Ac120 and an antibody Fv, one mutation at a time

The target is Ac120 from an unclassified Alphabaculovirus, and the sequence shown may be a single domain of it. The binder is an antibody Fv of 226 residues, numbered sequentially along each chain. Every structure and every effect on binding described here is computed, so each is a plausible estimate and none is a measurement.

Target sequence: MNRSVERKEAVYLAQTFEAIGYISRAIECYTMAINFSSDANHNDIEMYKQKILDLRAKKMGESKKQQRNLNSFVLIR

Starting design: VH: EVQLQQSGAELVKPGASVKLSCTASGFDLTEYIIHWVKQRPEQGLEWIGRIYPAENYTRYDPKFQGKATITADTSSNSAYLQVSSLTSEDTAVYYCARRPISHMQLDYWGQGTSVTVSS VL: DIQMTQTTSSLSASLGDRVTISCRASQDTFGLVNWYQQKPDGTVKLLIYYADFLESGVPSRFSGSGSGTDYSLTISNLEQEDVATYFCQQIYFFIYTFGGGTKLEIK

This is the structural model for those sequences.
């Protein structure tokens, strides 16, 4: 079954959410793109996986910033 | 100005088919995806399916597979919905709506076409 | 299948009121929820997309919020022109599902 249109749509959504800082939504949209991919899209699938890894690392960095800010507040007491 | 002009009201007999049109002006149909939505009297909106005319790509809700046929004619900048084997359950207003491939929201809707299936 | 539930089928409020219309998904939709307005004459317009983005040309008294399974549309400072039925729509995995609608009347 040809799902190449849905794959393209998912990538467009992922790029939009990535650009505006909605990291979790971007990750989910790249996951959709993988699910609409076939064996013929192997190189694209690897790119989507790498995008997801990069976005997860960015999300973890944001969580560590928030944790450091809380620790700073406690230290100020 | 963006417009989706839908064909006029239809009164049809059970067992027949009807073909509804949706003509775009102010934009090129090949740059958009056209959706069809059904609304029975006093009821909610029900997604039928979509067409991407640039790739002649269609998808349907499973409930409408075999019941509805969506086509497009890029030379007339028009999309069509055919509903076959009509019953009283097909009495509804049918909307067309558009979106670009890059977004999922239906940003412009036609005025709707009323179809009445009468015995 | 993701089902969208609008448990309030009709709602009555006064001019100038603030109302909130709720929509619940049967599973996480990751913010991929839109809101549409259907006027009594049948005219349908997009209000909100991706849970919280306001469509161009829609008055700022409309806003959307939510995540996970719970989404809402808020209309502040109600005007007579806001008499309509409001539908949520989920689009996760390109499965298009509308809620049953909430009819808003001004008393």
């Amino acid at each position: 079954m040809n799902r190449s249109v849905e794959r393209k749509e998912a990538v467009y959504l992922a790029q939009t959410f990535e650009a505006i800082g909605y990291i979790s939504r971007a990750i989910e949209c790249y996951t959709m793109a993988i699910n609409f991919s076939s064996d013929a899209n192997h190189n694209d699938i690897e790119m989507y996986k790498q995008k997801i890894l990069d976005l997860r690392a960015k999300k973890m960095g944001e969580s560590k910033k928030q944790q450091r800010n809380l620790n700073s507040f406690v230290l100020i007491r | 100005e963006v417009q989706l002009q839908q064909s006029g009201a239809e009164l049809v007999k059970p067992g027949a088919s009807v073909k509804l049109s949706c003509t775009a002006s102010g934009f090129d149909l090949t740059e958009y995806i056209i959706h069809w939505v059904k609304q029975r009297p006093e009821q909610g909106l029900e997604w039928i399916g979509r067409i991407y005319p640039a790739e002649n790509y269609t998808r349907y809700d499973p409930k409408f597979q075999g019941k509805a046929t969506i086509t497009a004619d890029t030379s007339s900048n028009s999309a069509y919905l055919q509903v076959s084997s009509l019953t009283s359950e097909d009495t509804a207003v049918y909307y067309c709506a558009r979106r670009p491939i890059s977004h999922m929201q239906l940003d412009y809707w036609g005025q709707g076409t009323s179809v009445t299936v009468s015995s | 299948d993701i089902q969208m539930t609008q448990t309030t089928s009709s709602l009555s409020a006064s001019l100038g009121d603030r109302v909130t219309i709720s929509c619940r998904a049967s599973q996480d939709t990751f913010g991929l929820v839109n809101w549409y307005q259907q006027k009594p004459d049948g005219t349908v317009k997009l209000l909100i997309y991706y849970a919280d983005f306001l469509e161009s040309g829609v008055p700022s008294r409309f806003s959307g919020s939510g995540s996970g399974t719970d989404y809402s549309l808020t209309i502040s400072n109600l005007e007579q022109e806001d008499v309509a039925t409001y539908f949520c729509q989920q689009i996760y995995f390109f499965i298009y599902t509308f809620g049953g609608g909430t009819k808003l009347e001004i008393k």

The starting design sits on a mostly helical surface. Its heavy chain covers the target's charged N-terminal stretch, where heavy-chain Arg50, Arg59 and Arg99 form salt bridges with target Glu6, Glu9 or both, and heavy-chain Glu55 pairs with target Lys8. Heavy-chain Tyr52 and Tyr57 lie against target Val5, while CDR-H3 reaches target Tyr12 and Leu13.

The light chain brings mainly aromatic side chains. Its CDR-L1 and CDR-L2 meet a patch that includes target Phe17, Ile20, Tyr22 and Arg25, and its CDR-L3 spreads over target Ala10, Leu13, Glu28, Met32, Asn35 and Phe36. Each mutant is made from the current lead and compared with it, beginning with this design.

Mutant 1. Light-chain p.Tyr50Glu is predicted to be severely damaging. In the current lead, this CDR-L2 tyrosine rests on target Leu13 and Phe17, and its backbone hydrogen-bonds to target Arg25. The mutant cannot be placed reliably on the target, so its contacts are unknown. Replacing a ring with a carboxylate beside hydrophobic residues probably costs both packing and favourable hydration. The mutation is dropped.

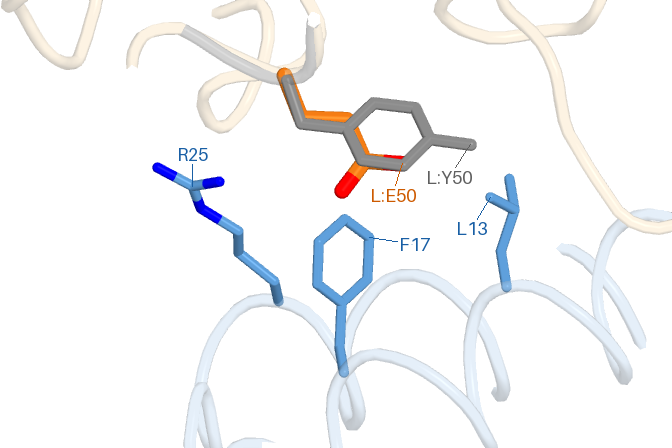
Light-chain p.Tyr50Glu, laid onto the earlier design's pose near target Leu13, Phe17 and Arg25, with the old side chain gray, the new one orange and target residues blue. Only one of the repeated predictions is pictured each time, with dashes for its possible hydrogen bonds; the description keeps to bonds found in a majority of the models.

Mutant 2. With light-chain p.Phe30Thr, predicted binding is reduced. The CDR-L1 phenylalanine lies against target Glu28, whereas threonine leaves that residue and hydrogen-bonds to target Arg25 through both backbone and side chain. Heavy-chain Tyr57 also loses its hydrogen bond to target Arg3. The new polar contacts apparently do not make up for the broad surface of the ring, and Phe30 stays.

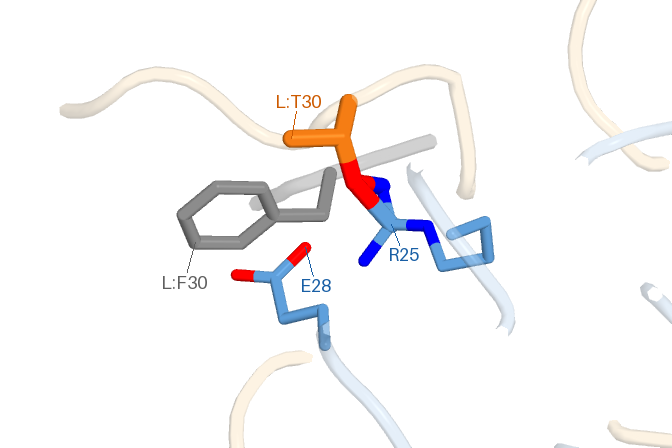
Light-chain p.Phe30Thr with target Arg25 and Glu28.

Mutant 3. Light-chain p.Asp52Val makes the modelled interface deteriorate. This CDR-L2 aspartate only grazes target Tyr22, and valine finds no consistent partner. New contacts appear elsewhere, with target Thr16, Phe17 and Arg25, but heavy-chain Arg50 loses its salt bridge to target Glu6, and heavy-chain Tyr57 and Arg59 give up contacts with target Arg3. A short, nonpolar side chain seems to offer nothing here, although the local contacts do not explain those distant shifts. The current lead is unchanged.

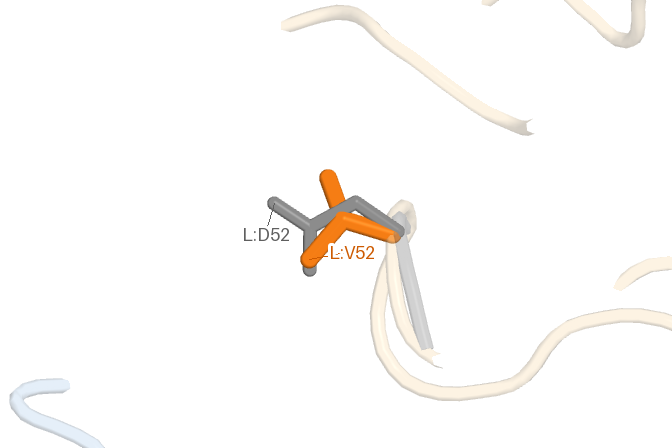
Light-chain p.Asp52Val, with the old binder laid onto the new pose and no target residue near enough to draw.

Mutant 4. Light-chain p.Tyr50Phe is predicted to be tolerated. Phenylalanine keeps the packing on target Phe17 and the backbone hydrogen bond to target Arg25, though it no longer rests on target Leu13. Set beside the glutamate mutant, this suggests that the ring matters and the hydroxyl is dispensable. With no clear gain, the current lead keeps Tyr50.

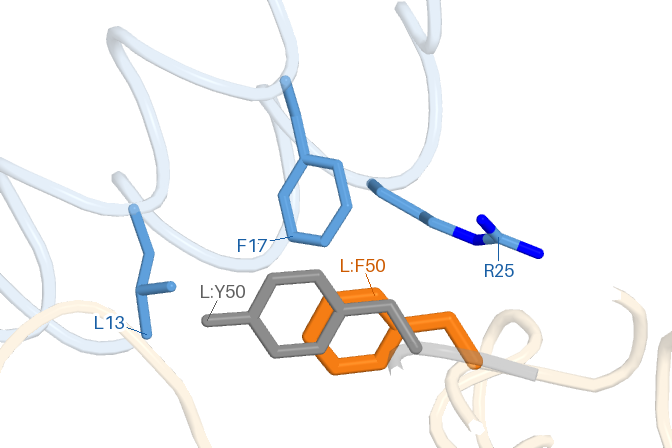
Light-chain p.Tyr50Phe with target Leu13, Phe17 and Arg25.

Mutant 5. For heavy-chain p.Tyr57Phe, predicted binding is reduced. The CDR-H2 tyrosine hydrogen-bonds to target Arg3, Glu6 and the backbone of Asn2, while lying against Val5 and Glu6. Phenylalanine retains only the Val5 contact. Heavy-chain Arg59 picks up a bond to the target Asn2 backbone but stops packing on Arg3. Unlike the hydroxyl at light-chain position 50, this one has polar partners, which probably explains why removing it is costly. Tyr57 is retained.

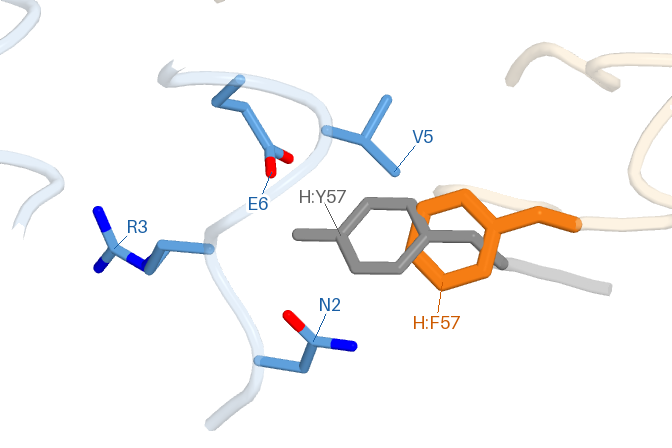
Heavy-chain p.Tyr57Phe with target Asn2, Arg3, Val5 and Glu6.

Mutant 6. Heavy-chain p.Glu55Gln leaves predicted binding essentially unchanged. The CDR-H2 salt bridge to target Lys8 disappears, and glutamine makes no lasting contact in its place. Packing also lapses between heavy-chain Ile101 and target Tyr12, and between light-chain Tyr92 and target Glu28. The salt bridge evidently contributes little, perhaps because water competes well for both charges. The mutation is not carried forward.

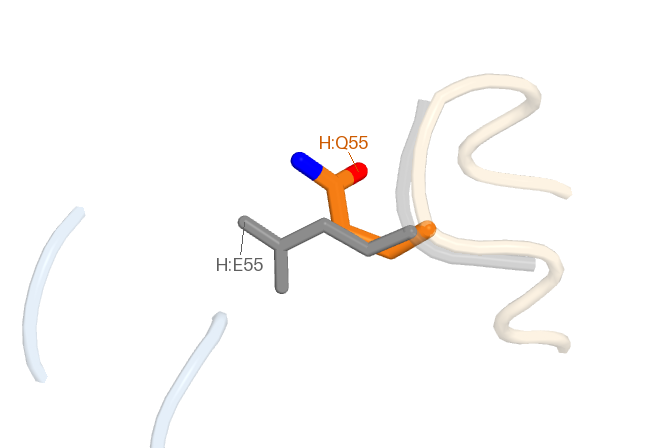
Heavy-chain p.Glu55Gln, with the old binder laid onto the new pose and no target residue within drawing range.

Mutant 7. The modelled interface deteriorates sharply with light-chain p.Phe30Arg. Arginine lies against target Glu28, as phenylalanine does, and adds a salt bridge to it. However, light-chain Tyr92 stops packing on that glutamate, and the bond from heavy-chain Tyr57 to target Arg3 is lost. These changes hardly account for so large a drop. Together with the threonine mutant, the result suggests that this position prefers a hydrophobic ring to a polar side chain, even one of complementary charge. Phe30 remains.

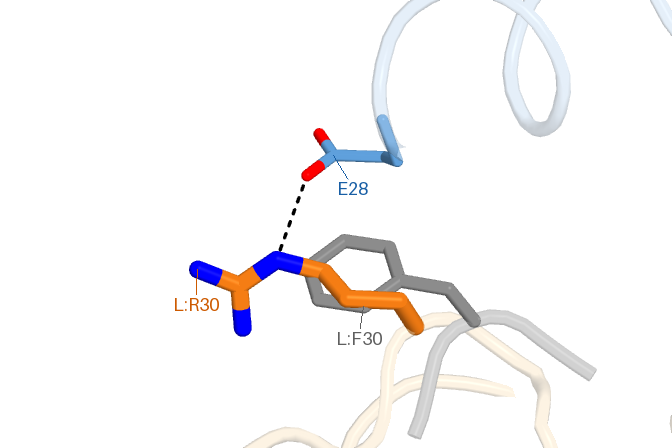
Light-chain p.Phe30Arg with target Glu28.

Mutant 8. Heavy-chain p.Tyr57Trp is predicted to be highly damaging. No dependable binding geometry emerges, so nothing can be said about what replaces the tyrosine's contacts with target Asn2, Arg3, Val5 and Glu6. Like phenylalanine, tryptophan lacks the hydroxyl, and its larger ring may also crowd the site. Being aromatic is apparently not enough here, and the mutant is set aside.

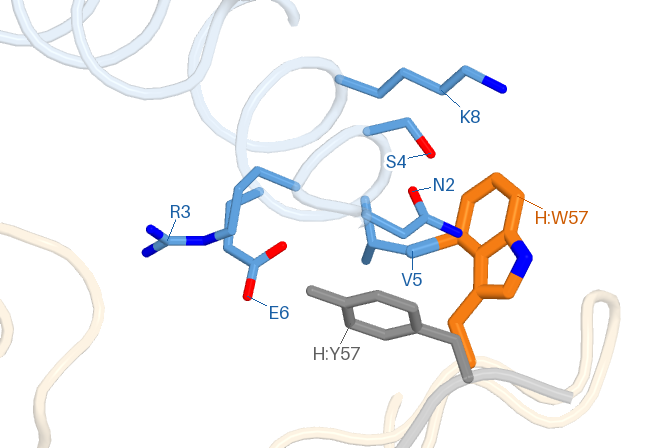
Heavy-chain p.Tyr57Trp with target Asn2, Arg3, Ser4, Val5, Glu6 and Lys8.

Mutant 9. Light-chain p.Leu32Pro greatly reduces predicted binding. The CDR-L1 leucine packs against target Phe17, whereas proline merely brushes target Arg25. The hydrogen bonds from light-chain Tyr50 to target Arg25, light-chain Tyr92 to target Glu28 and heavy-chain Tyr57 to target Arg3 all disappear, while the backbone of heavy-chain Ser102 gains one to target Thr16. Proline removes a hydrophobic contact and restricts the backbone, which may unsettle the neighbouring loops. Leu32 stays.

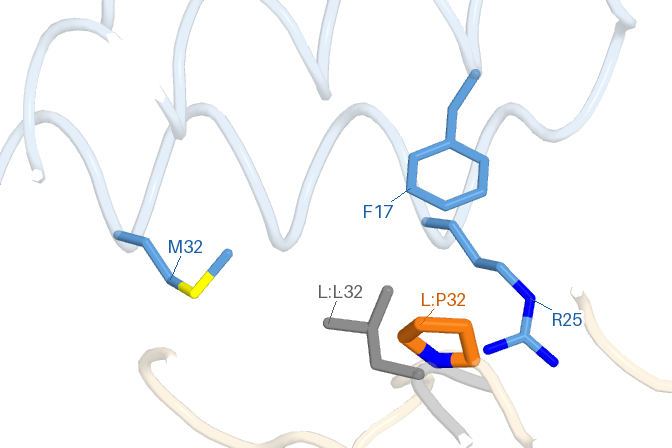
Light-chain p.Leu32Pro with target Phe17, Arg25 and Met32.

Mutant 10. With heavy-chain p.Met104Tyr, the modelled interface deteriorates severely. The CDR-H3 methionine rests on target Leu13, but the mutant has no trustworthy position on the target from which to read contacts. One plausible reason is that a slim, flexible side chain fits a space that a rigid ring cannot. The current lead keeps Met104.

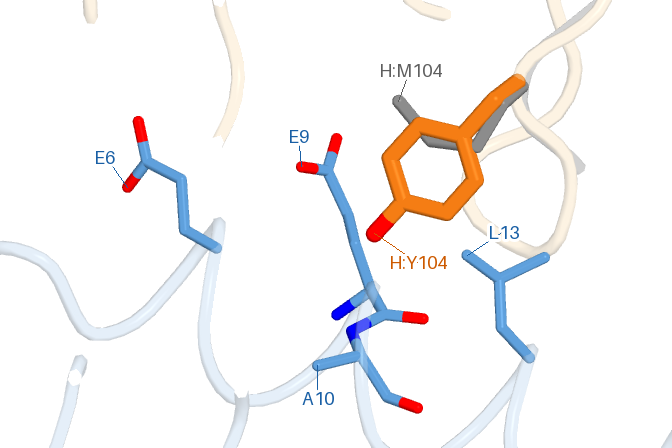
Heavy-chain p.Met104Tyr, laid onto the earlier design's pose near target Glu6, Glu9, Ala10 and Leu13.

Mutant 11. Light-chain p.Leu32Ile is predicted to be damaging. Isoleucine still reaches target Phe17, and heavy-chain Ser102 again gains a backbone bond to target Thr16. Yet, as with proline, light-chain Tyr50 loses its backbone bond to target Arg25, and heavy-chain Tyr57 and Arg59 also lose contacts with target Arg3. Both replacements add bulk close to the backbone, so leucine's shape may matter as well as its hydrophobicity. The mutation is discarded.

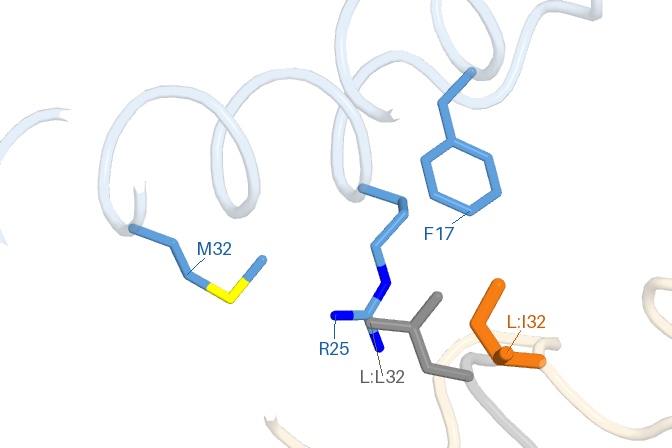
Light-chain p.Leu32Ile with target Phe17, Arg25 and Met32.

Mutant 12. Light-chain p.Asp52Glu is predicted to be advantageous. Where aspartate scarcely reaches target Tyr22, glutamate packs against it, hydrogen-bonds to it and forms a salt bridge with target Arg25. The extra methylene probably brings the carboxylate within range of both, and valine has neither this reach nor this charge. The bond from heavy-chain Tyr57 to target Arg3 is lost here too, so its loss alone is unlikely to explain the earlier setbacks. This mutant becomes the current lead.

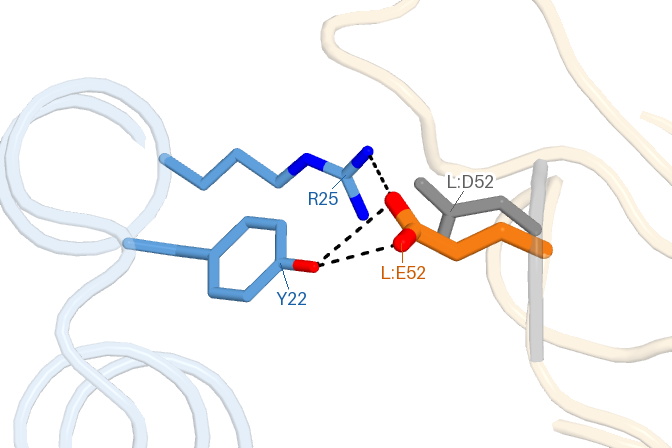
Light-chain p.Asp52Glu with target Tyr22 and Arg25.

Mutant 13. After light-chain p.Gly31Asp, predicted binding is about the same. The CDR-L1 glycine makes only glancing contact with target Arg25, while aspartate lies against it and forms a salt bridge. That arginine is already paired with light-chain Glu52, so another acidic partner may add little. The current lead keeps Gly31.

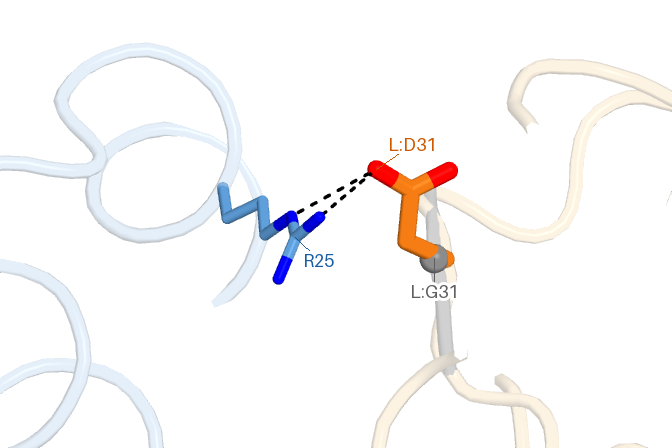
Light-chain p.Gly31Asp with target Arg25.

Mutant 14. Heavy-chain p.Ile101Arg is predicted to be tolerated. In the current lead, this CDR-H3 isoleucine packs on target Lys8, Glu9 and Tyr12, whereas arginine only skims Val5 and Glu9. Heavy-chain Tyr52 gains packing and a hydrogen bond with target Glu9, as heavy-chain Arg50 and Met104 lose their contacts with it. Heavy-chain Arg50 also sits near the like-charged target Arg3, and heavy-chain Glu55 loses its salt bridge to target Lys8. The region seems able to rearrange without net benefit or cost, and Ile101 is kept.

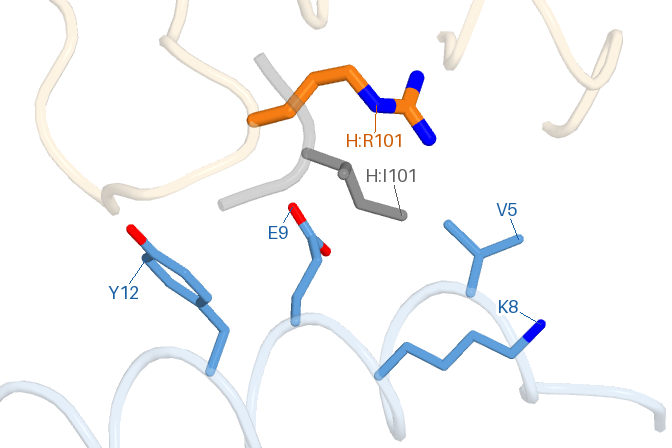
Heavy-chain p.Ile101Arg with target Val5, Lys8, Glu9 and Tyr12.

Mutant 15. The modelled interface improves with light-chain p.Phe93Tyr. The CDR-L3 ring keeps its packing on target Met32, Asn35 and Phe36, and the new hydroxyl hydrogen-bonds to Asn35. Heavy-chain Ile101 stops packing on target Glu9. The gain probably comes from adding a polar contact while preserving the ring's fit, which neither replacement at light-chain position 30 does. This mutant, which also carries light-chain Glu52, becomes the current lead.

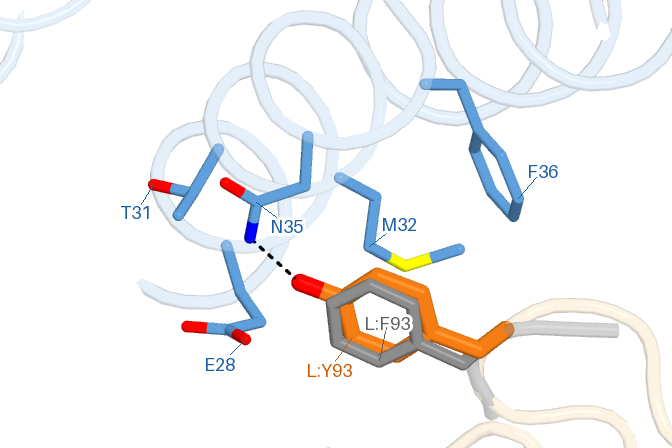
Light-chain p.Phe93Tyr with target Glu28, Thr31, Met32, Asn35 and Phe36.

Mutant 16. Heavy-chain p.Ser102Asp leaves predicted binding much as it is. Serine and aspartate both rest against target Tyr12 from CDR-H3, and the new charge finds no partner. The position appears to accept either small polar residue, and the mutation is not adopted.

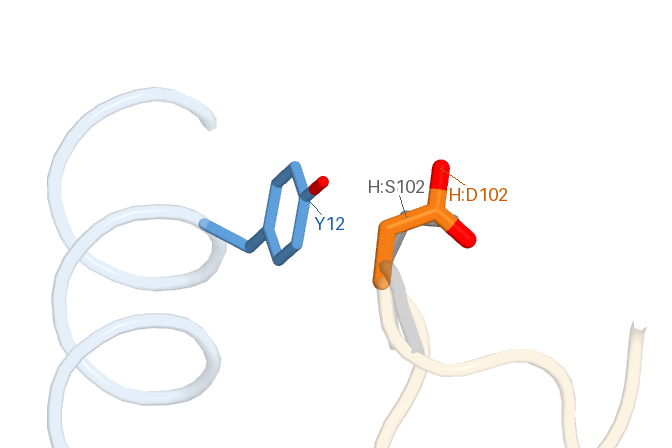
Heavy-chain p.Ser102Asp with target Tyr12.

The best design overall is mutant 15, which carries light-chain p.Asp52Glu + p.Phe93Tyr and an unchanged heavy chain. Its interface is modelled with confidence, and its predicted binding is greatly improved over the starting design.

Final design: VH: EVQLQQSGAELVKPGASVKLSCTASGFDLTEYIIHWVKQRPEQGLEWIGRIYPAENYTRYDPKFQGKATITADTSSNSAYLQVSSLTSEDTAVYYCARRPISHMQLDYWGQGTSVTVSS VL: DIQMTQTTSSLSASLGDRVTISCRASQDTFGLVNWYQQKPDGTVKLLIYYAEFLESGVPSRFSGSGSGTDYSLTISNLEQEDVATYFCQQIYYFIYTFGGGTKLEIK

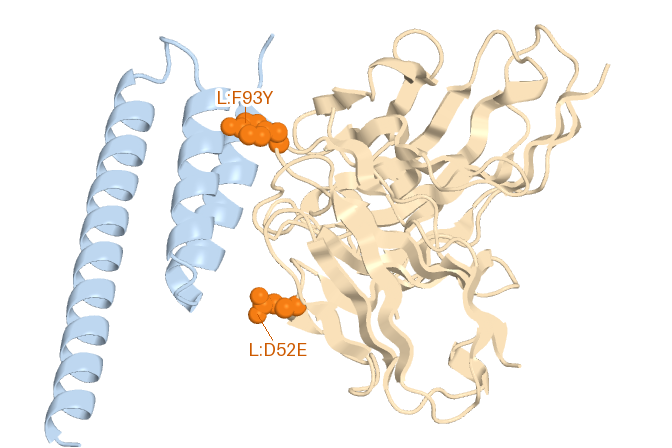
The whole final complex, with the target pale blue, the binder pale orange and the side chains that differ from the start shown as orange spheres.

Against Ac120, the predictions favor hydrophobic cover over target Leu13 and Phe17, supplied by an aromatic ring at light-chain position 50, leucine at light-chain 32 and methionine at heavy-chain 104. They also favor phenylalanine at light-chain 30, beside target Glu28. Around this packing, they reward polar groups that reach a partner: glutamate at light-chain 52 for target Tyr22 and Arg25, tyrosine at light-chain 93 for target Asn35, and tyrosine at heavy-chain 57 for target Glu6 and the Asn2 backbone. The heavy-chain arginines facing target Glu6 and Glu9, along with light-chain Phe53, Tyr92 and Phe94, also form part of the final interface, but no mutant tests them directly.

The predictions disfavor trading the rings at light-chain 30 and 50 for polar or charged side chains, putting proline or isoleucine at light-chain 32, and using valine at light-chain 52. They likewise argue against phenylalanine or tryptophan at heavy-chain 57 and tyrosine at heavy-chain 104. Heavy-chain positions 55, 101 and 102 and light-chain position 31 accept the substitutions tried, without gain. A new salt bridge is no guarantee of better predicted binding, and the favored changes are small ones that add a well-placed contact while keeping the local packing.